# Antibody replacements against the Para-Rep C6 endonuclease domain

The target was Para-Rep C6, a CRESS-DNA virus Rep endonuclease domain from Subterranean clover stunt C6 alphasatellite.

Target sequence: TRQSTSWVFTLNFEGEIPILPFNESVQYACWQHERVGHDHLQGFIQFKSRNTTLRQAKYIFNGLNPHLEIARDVEKAQLYAMKEDSRVAGPWEYGLF

Starting antibody Fv, with the heavy and light chains each numbered sequentially: VH: QVQLQQSGPRLVRPSQTLSLTCAISGDSISATGRWWSWIRQSPSRGLEWLGRTRVSPSGTNEYAVSVKSRITVNPDTSRNQFTLQLNSVTPEDTALYYCARLITSGPKEAFDYWGQGTLVTVSS VL: QSALTQPASVSGSPGQSITISCTGTSSDKIDLYAVTWYQQHPDKAPKVLLYYVNRRASGVSSRFSGSKSGNTASLTISGLQAEDQADYHCSSWAGGVERVFGGGTKLTVL

Predicted starting complex, target first:
Amino acid sequence: TRQSTSWVFTLNFEGEIPILPFNESVQYACWQHERVGHDHLQGFIQFKSRNTTLRQAKYIFNGLNPHLEIARDVEKAQLYAMKEDSRVAGPWEYGLF
Amino acid sequence: QVQLQQSGPRLVRPSQTLSLTCAISGDSISATGRWWSWIRQSPSRGLEWLGRTRVSPSGTNEYAVSVKSRITVNPDTSRNQFTLQLNSVTPEDTALYYCARLITSGPKEAFDYWGQGTLVTVSS
Amino acid sequence: QSALTQPASVSGSPGQSITISCTGTSSDKIDLYAVTWYQQHPDKAPKVLLYYVNRRASGVSSRFSGSKSGNTASLTISGLQAEDQADYHCSSWAGGVERVFGGGTKLTVL
């Protein structure tokens, strides 16, 4: 089972921007609203636990059902989630990096 | 309690540089989820966002298209303050200038603390 | 010219409800998902009322509410009081970079 501290997420949405229900298990997250065909949140999330599985990472989103991938380069993933050229709104942050 | 205290000259001649400083107390310029911003207000154009800077997690500046060629916003982490420099001013830059904190932490996104305002007149 | 259009003025009597509109143009890529409303009394800095269309800032009365339909966001003030007399500004994003403000609405309480 794949485990990582750091993940990249994509969350498609329609209507209102989802409020992400992060809690104390999350060390840091950043995300922004992007639109490429469809609206989505593009983000980076870093958990306090080194052993976070895909199932555990999805659970933190409390039913919002994001696509999650392990971040292979943490710094690049964090900066990519905040890049200006695809942004519609944001970026937004939680916690401390 | 977060407070933003502005300082700088109130009269600037055309073609000169408008410079203002915003000192932060009760918060850190380096805290995540904050952007430190300049906004001006005039009767003819209302509220205008000029630009913003962020220190953490990485330094980033973003500027309004209308002033991008003339504006610089600089953080000074050692003094916990940030500045506005607007070059080559004309009388159309006459306005009430505010600094403001944009909170982007968690579910909030708003300019929640504002400086007291500095009325800057550009006149010969 | 603001990319967010607000009526220049609205008025109401104490106890009534009023609504202030904030309309983006479809051609300007204005995003109304993160509309923020500010109240500004004379000689004072703006104060945030609502963010994300309908979420009240701390300490803001439940008399202030917000909604969005199509390309228009709305601020509704119920139970008008004399202290509500002020300018009201909406704000959102343009093109993902610029924070834009509406032209402002002067509310008069008669």

Every structure and every effect on binding described here was computed, not measured in an experiment.

1. The first design carried heavy R54F, replacing a CDR-H2 arginine that rested against target M82. Predicted binding was far weaker than for the starting antibody, which remained the reference. No reliable pose emerged, so the phenylalanine's contacts could not be assigned. A rigid, uncharged ring may have been a poor substitute for a flexible, charged side chain.

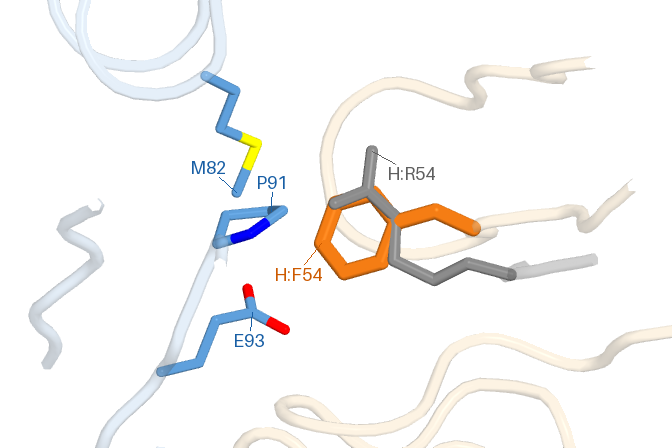
Heavy R54F, with the old side chain in gray, the new one in orange and target M82, P91 and E93 in blue. Each close-up shows one of several predicted models, with close polar atoms joined by dashes; the description keeps to bonds found in a majority of the models.

2. Light A34I enlarged a CDR-L1 alanine that had no consistent contact with the target. The replacement was predicted to stabilize the complex, and this design became the reference. The isoleucine lay against target I17 and W92, probably burying hydrophobic surface beyond the reach of a methyl group. That apparently outweighed the loss of packing by heavy R54 on target M82 and light Y52 on target W92, and of the salt bridge from light D31 to target R35.

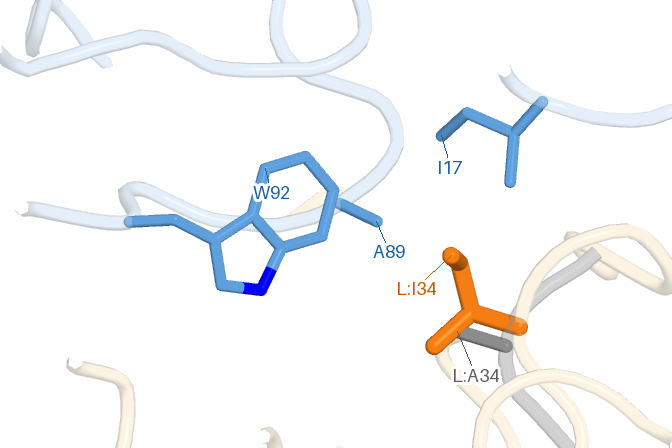
Light A34I beside target I17, A89 and W92.

3. Light D31G removed a CDR-L1 side chain that, in the reference, hydrogen-bonded to target H33 and touched target V88 and A89. The design underperformed in silico and was set aside. Glycine made no lasting contact, and the pose shifted. Heavy R52 lost its hydrogen bond to the target G90 backbone, while heavy P57 and E109 lost their packing against target M82 and W92, respectively. The aspartate may therefore have helped orient the whole antibody.

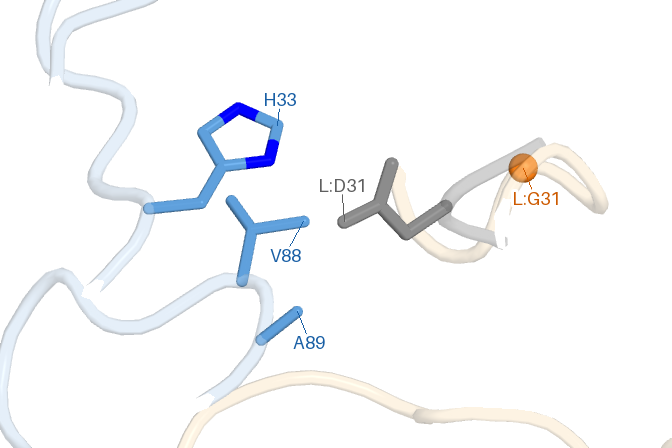
Light D31G with target H33, V88 and A89.

4. In CDR-H3, heavy G106K replaced a glycine whose backbone hydrogen-bonded to the backbone of target E93. The modelled interaction became much weaker, so the glycine stayed. The antibody could not be placed on the target with confidence. Possibly a long, charged side chain was hard to accommodate where the main chains approached so closely.

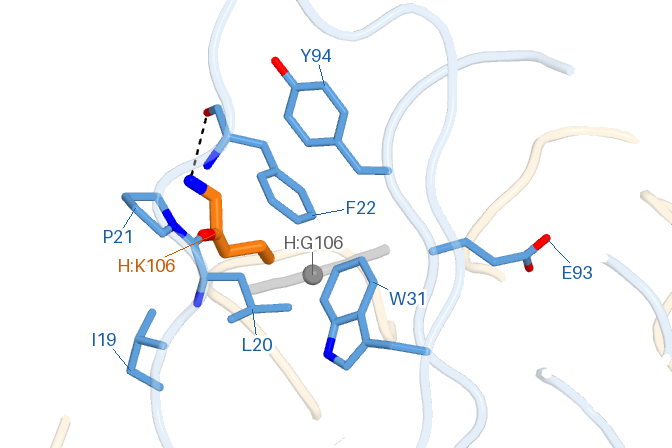
Heavy G106K near target I19, W31, E93 and Y94.

5. Light G96K put lysine in place of a CDR-L3 glycine that made a backbone hydrogen bond to target R87. This was predicted to be damaging and was not kept. The lysine touched target E84 and D85 and hydrogen-bonded to the latter's backbone, but the bond to target R87 disappeared. Acidic neighbors usually suit lysine, yet here they seemingly did not compensate for disturbing the original backbone contact.

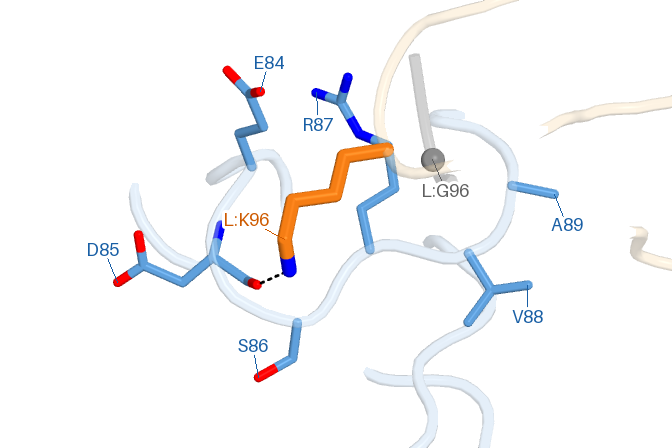
Light G96K alongside target residues E84 through A89.

6. Light G96A added only a methyl group to the same glycine, the hydrogen-bonding partner of target R87. Predicted binding was weaker, and the reference stood. Alanine preserved that bond and also packed against target R87, but heavy R52 lost its bond to the target G90 backbone. Even a small side chain may have altered how the loop sat, since glycine permits backbone angles that other residues disfavor.

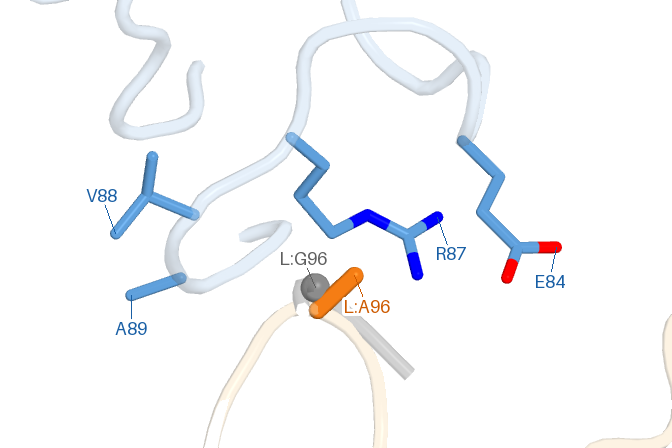
Light G96A with target E84, R87, V88 and A89.

7. Heavy G33S changed a CDR-H1 glycine that hydrogen-bonded through its backbone to target E93. The design outperformed the reference in silico and took its place, carrying light A34I along. Serine made the same bond and nothing new, so the contacts did not explain the gain. One possibility is that it steadied the loop in a suitable shape.

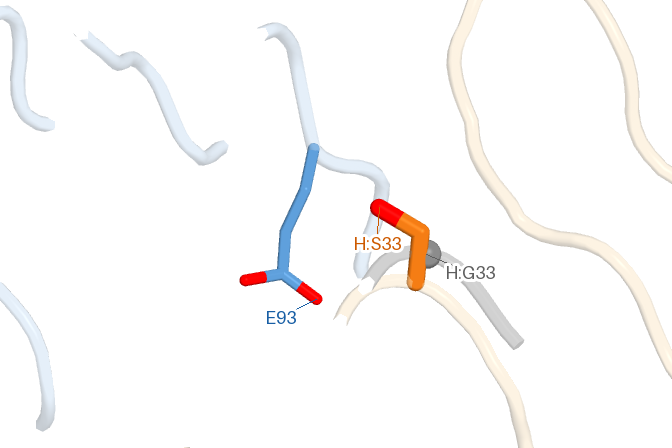
Heavy G33S next to target E93.

8. Light G96F introduced an aromatic ring at the glycine whose backbone bonded to target R87. It was predicted to destabilize the complex severely and was discarded. Modelling gave no dependable pose. Together with the lysine and alanine results, this suggested that the position needed glycine's small size or its backbone freedom.

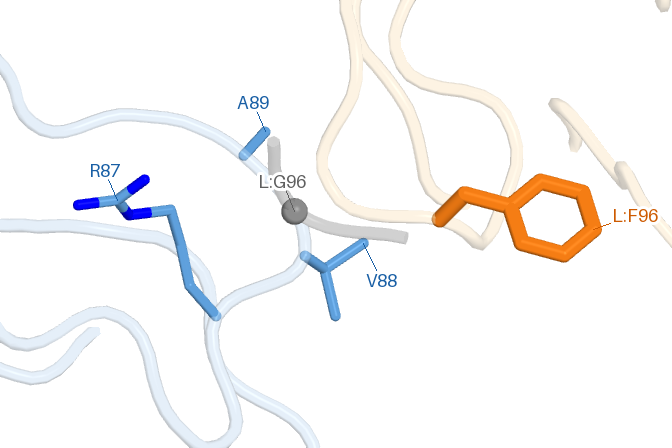
Light G96F laid onto the earlier design's pose, with target R87, V88 and A89.

9. Heavy S105D placed a negative charge in CDR-H3, where the serine only grazed target E93. The modelled interaction weakened, and serine was retained. Aspartate brushed target E93 and Y94 without engaging either firmly. Such faint contacts gave no clear explanation, although a carboxylate near the target glutamate could have been repelled.

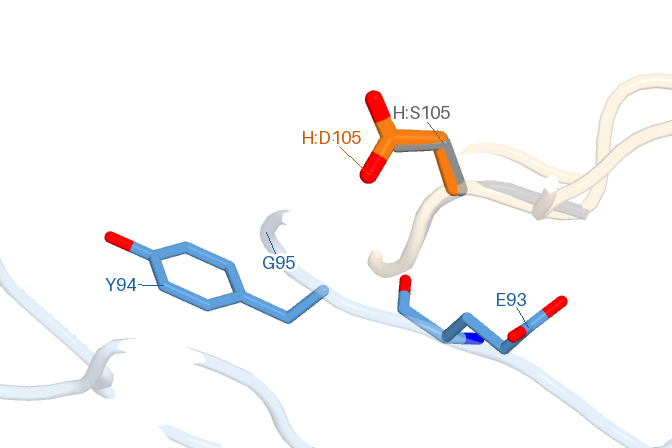
Heavy S105D beside target E93, Y94 and G95.

10. Light G96D brought a short, acidic side chain to the glycine that hydrogen-bonded to target R87. The design underperformed by a wide margin in silico and was dropped. No trustworthy pose was found. The apparent need for glycine could again account for this, perhaps compounded by repulsion from nearby target E84 and D85.

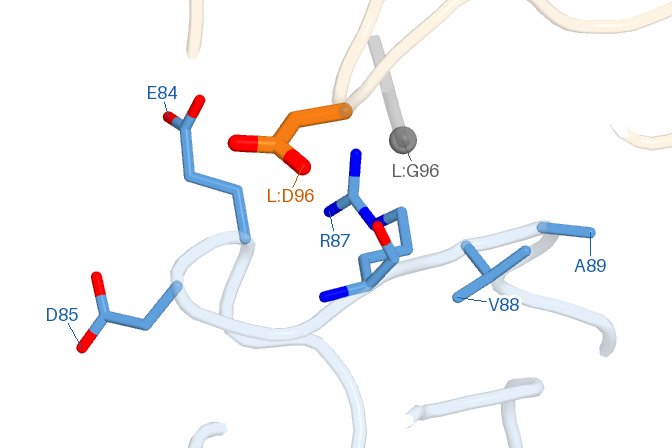
Light G96D with target E84, D85, R87, V88 and A89.

11. Heavy G106W installed tryptophan at the glycine that paired with the backbone of target E93. Predicted binding was far weaker, leaving the reference unchanged. Yet the backbone bond survived, the indole packed against target I19, W31 and W92, and heavy R54 regained contact with target M82. These additions did not explain the outcome; fitting the ring in may have strained the loop.

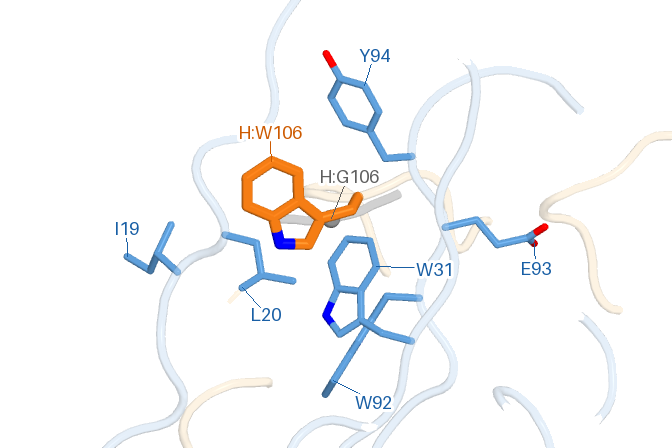
Heavy G106W among target I19, W31, W92 and E93.

12. Heavy E109D shortened a CDR-H3 glutamate that both hydrogen-bonded to and rested against target W92. The replacement was predicted to be advantageous and joined light A34I and heavy G33S in a new reference. Aspartate kept both interactions, and light G96 gained a main-chain hydrogen bond with the target V88 backbone. Offering the same carboxylate on a shorter side chain may have let the antibody settle closer.

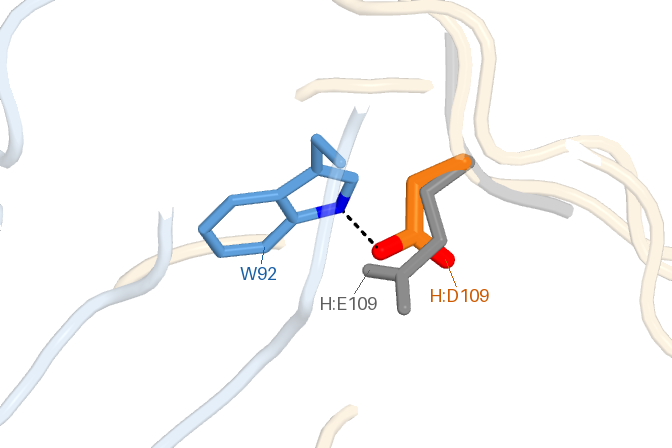
Heavy E109D next to target W92.

13. Heavy S33T added a methyl branch to the serine whose backbone bonded to target E93. This was predicted to destabilize the complex and was not carried forward. Threonine lost the bond and only skimmed target E93, although heavy P107 gained contact with target I19. Branching so near the main chain probably disturbed the local geometry.

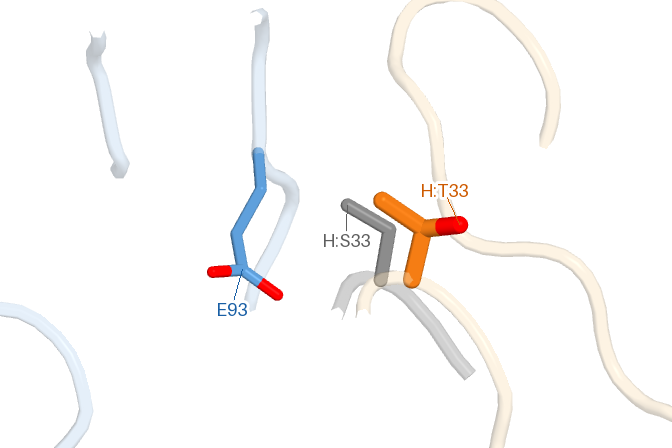
Heavy S33T with target E93.

14. In CDR-L3, light V97Y replaced a valine lying against target E84. The modelled interaction grew weaker, so valine remained. Tyrosine still touched target E84, and heavy E62 was no longer close to that like charge, but the backbone bond between light G96 and target V88 was lost. The larger ring may have displaced its neighbor, at a cost exceeding any relief from repulsion.

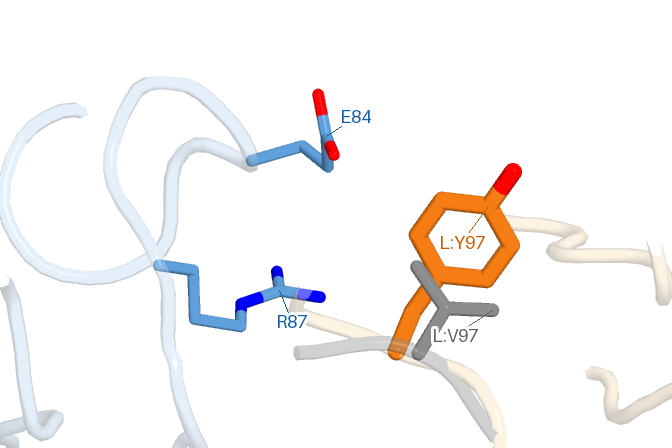
Light V97Y near target E84 and R87.

15. Heavy S33G restored the starting glycine where serine made a backbone hydrogen bond to target E93. The design underperformed in silico, and serine stayed. Glycine made the same bond, so the contacts again offered no explanation. The result agreed with design 7 and showed that the predicted preference for serine persisted alongside heavy E109D.

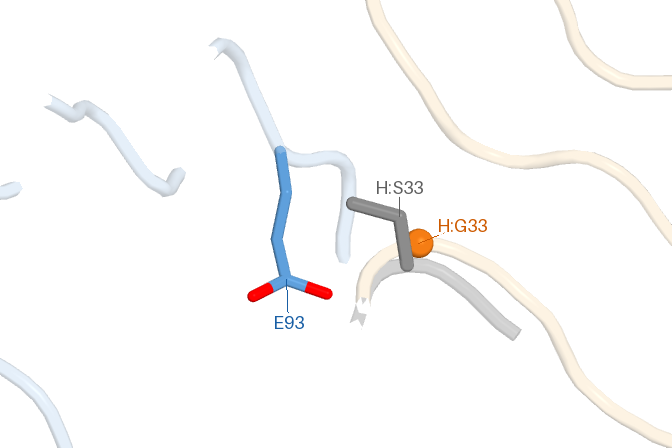
Heavy S33G beside target E93.

16. Heavy G106V set a compact, branched side chain on the glycine bonded to the target E93 backbone. It was predicted to be highly damaging and was rejected. Valine kept the bond and touched target W31, and heavy S33 gained packing against target E93, but heavy R52 lost its bond to target G90. Since charged, aromatic and aliphatic residues had all fared badly here, the likely constraint was space or backbone conformation.

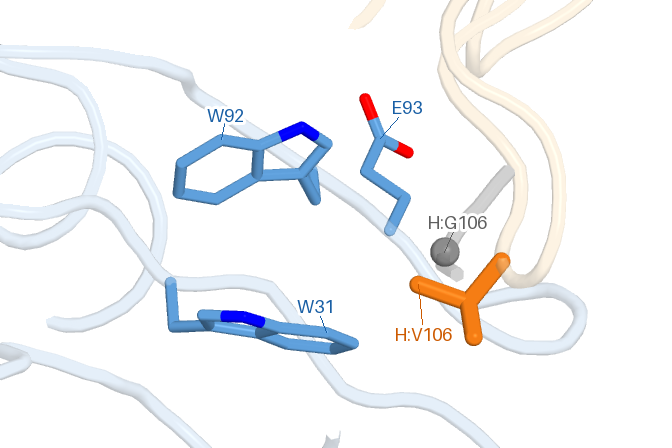
Heavy G106V with target W31, W92 and E93.

17. Heavy W35F reduced the size of a CDR-H1 aromatic side chain that lay against target P91. Predicted binding was weaker, and tryptophan was kept. Phenylalanine still met the proline, but the bond from heavy R52 to the target G90 backbone disappeared. The broader indole may have covered the proline better or supported the nearby arginine.

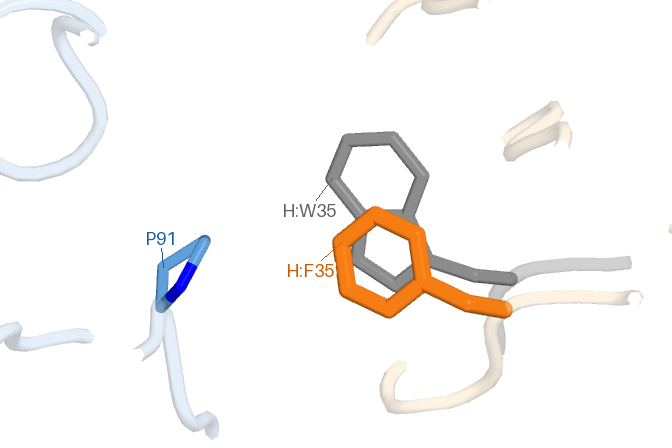
Heavy W35F next to target P91.

18. Heavy D109W replaced the aspartate that hydrogen-bonded to and packed against target W92. The modelled interaction became far weaker, and the reference held. Tryptophan touched target G90 and W92 and bonded to the target P91 backbone, giving up the bond to target W92. Heavy T32, R54 and P57 gained contacts with target G95, M82 and F97, respectively, while heavy R52, P57 and T104 lost theirs with target G90, M82 and W92. The bulky ring apparently rearranged an interface better suited to a small hydrogen-bond acceptor.

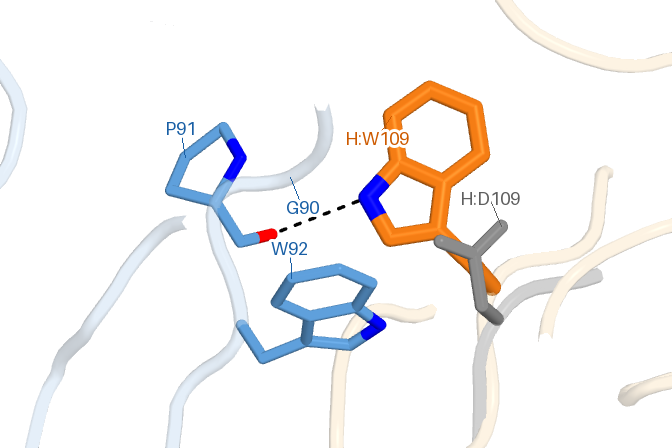
Heavy D109W with target G90, P91 and W92.

Design 12, carrying heavy G33S/E109D and light A34I, was the best overall. It far outperformed the starting antibody in silico, and its interface was predicted with confidence.

Final sequence: VH: QVQLQQSGPRLVRPSQTLSLTCAISGDSISATSRWWSWIRQSPSRGLEWLGRTRVSPSGTNEYAVSVKSRITVNPDTSRNQFTLQLNSVTPEDTALYYCARLITSGPKDAFDYWGQGTLVTVSS VL: QSALTQPASVSGSPGQSITISCTGTSSDKIDLYIVTWYQQHPDKAPKVLLYYVNRRASGVSSRFSGSKSGNTASLTISGLQAEDQADYHCSSWAGGVERVFGGGTKLTVL

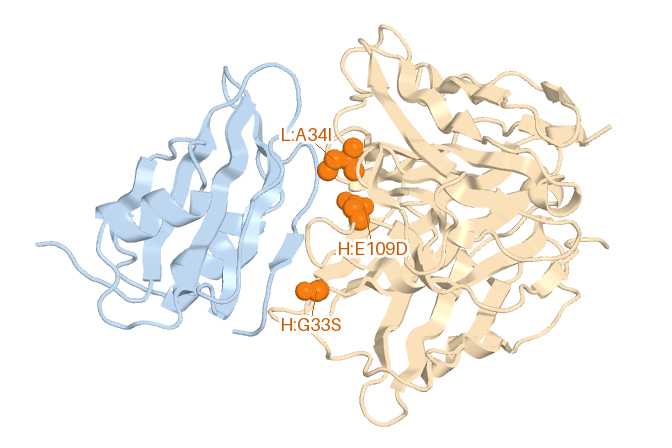
The whole final complex, with the target in pale blue, the antibody in pale orange and side chains that differ from the start as orange spheres.

The predictions favored a binder that followed the target's R87 to E93 segment closely, relying heavily on main-chain hydrogen bonds. Heavy S33, T104 and G106 bonded to target E93, and light G96 to target R87 and V88. Glycine was preferred over everything tried at heavy 106 and light 96, and serine over glycine or threonine at heavy 33.

Among side chains, the models favored a short acidic residue at heavy 109 for target W92, a branched hydrophobic residue at light 34 for target I17 and W92, and tryptophan at heavy 35 for target P91. Light D31, which formed a salt bridge with target R35 in the final model, was worth keeping, as were light V97 and heavy R54, though the arginine had no steady final contact. Packing by light Y33, Y52 and W93 and heavy P57, the bond from heavy R52 to target G90 and a salt bridge from heavy E62 to target R87 completed the interface, but those positions were not varied.

The predictions argued against adding side chains at heavy 106 or light 96, placing an acid at heavy 105, or introducing aromatic rings at heavy 54, heavy 109 or light 97. Extra bulk helped where an alanine had left hydrophobic target surface within reach, whereas at heavy 106 and light 96 predicted binding was weaker even when the larger residue made new contacts.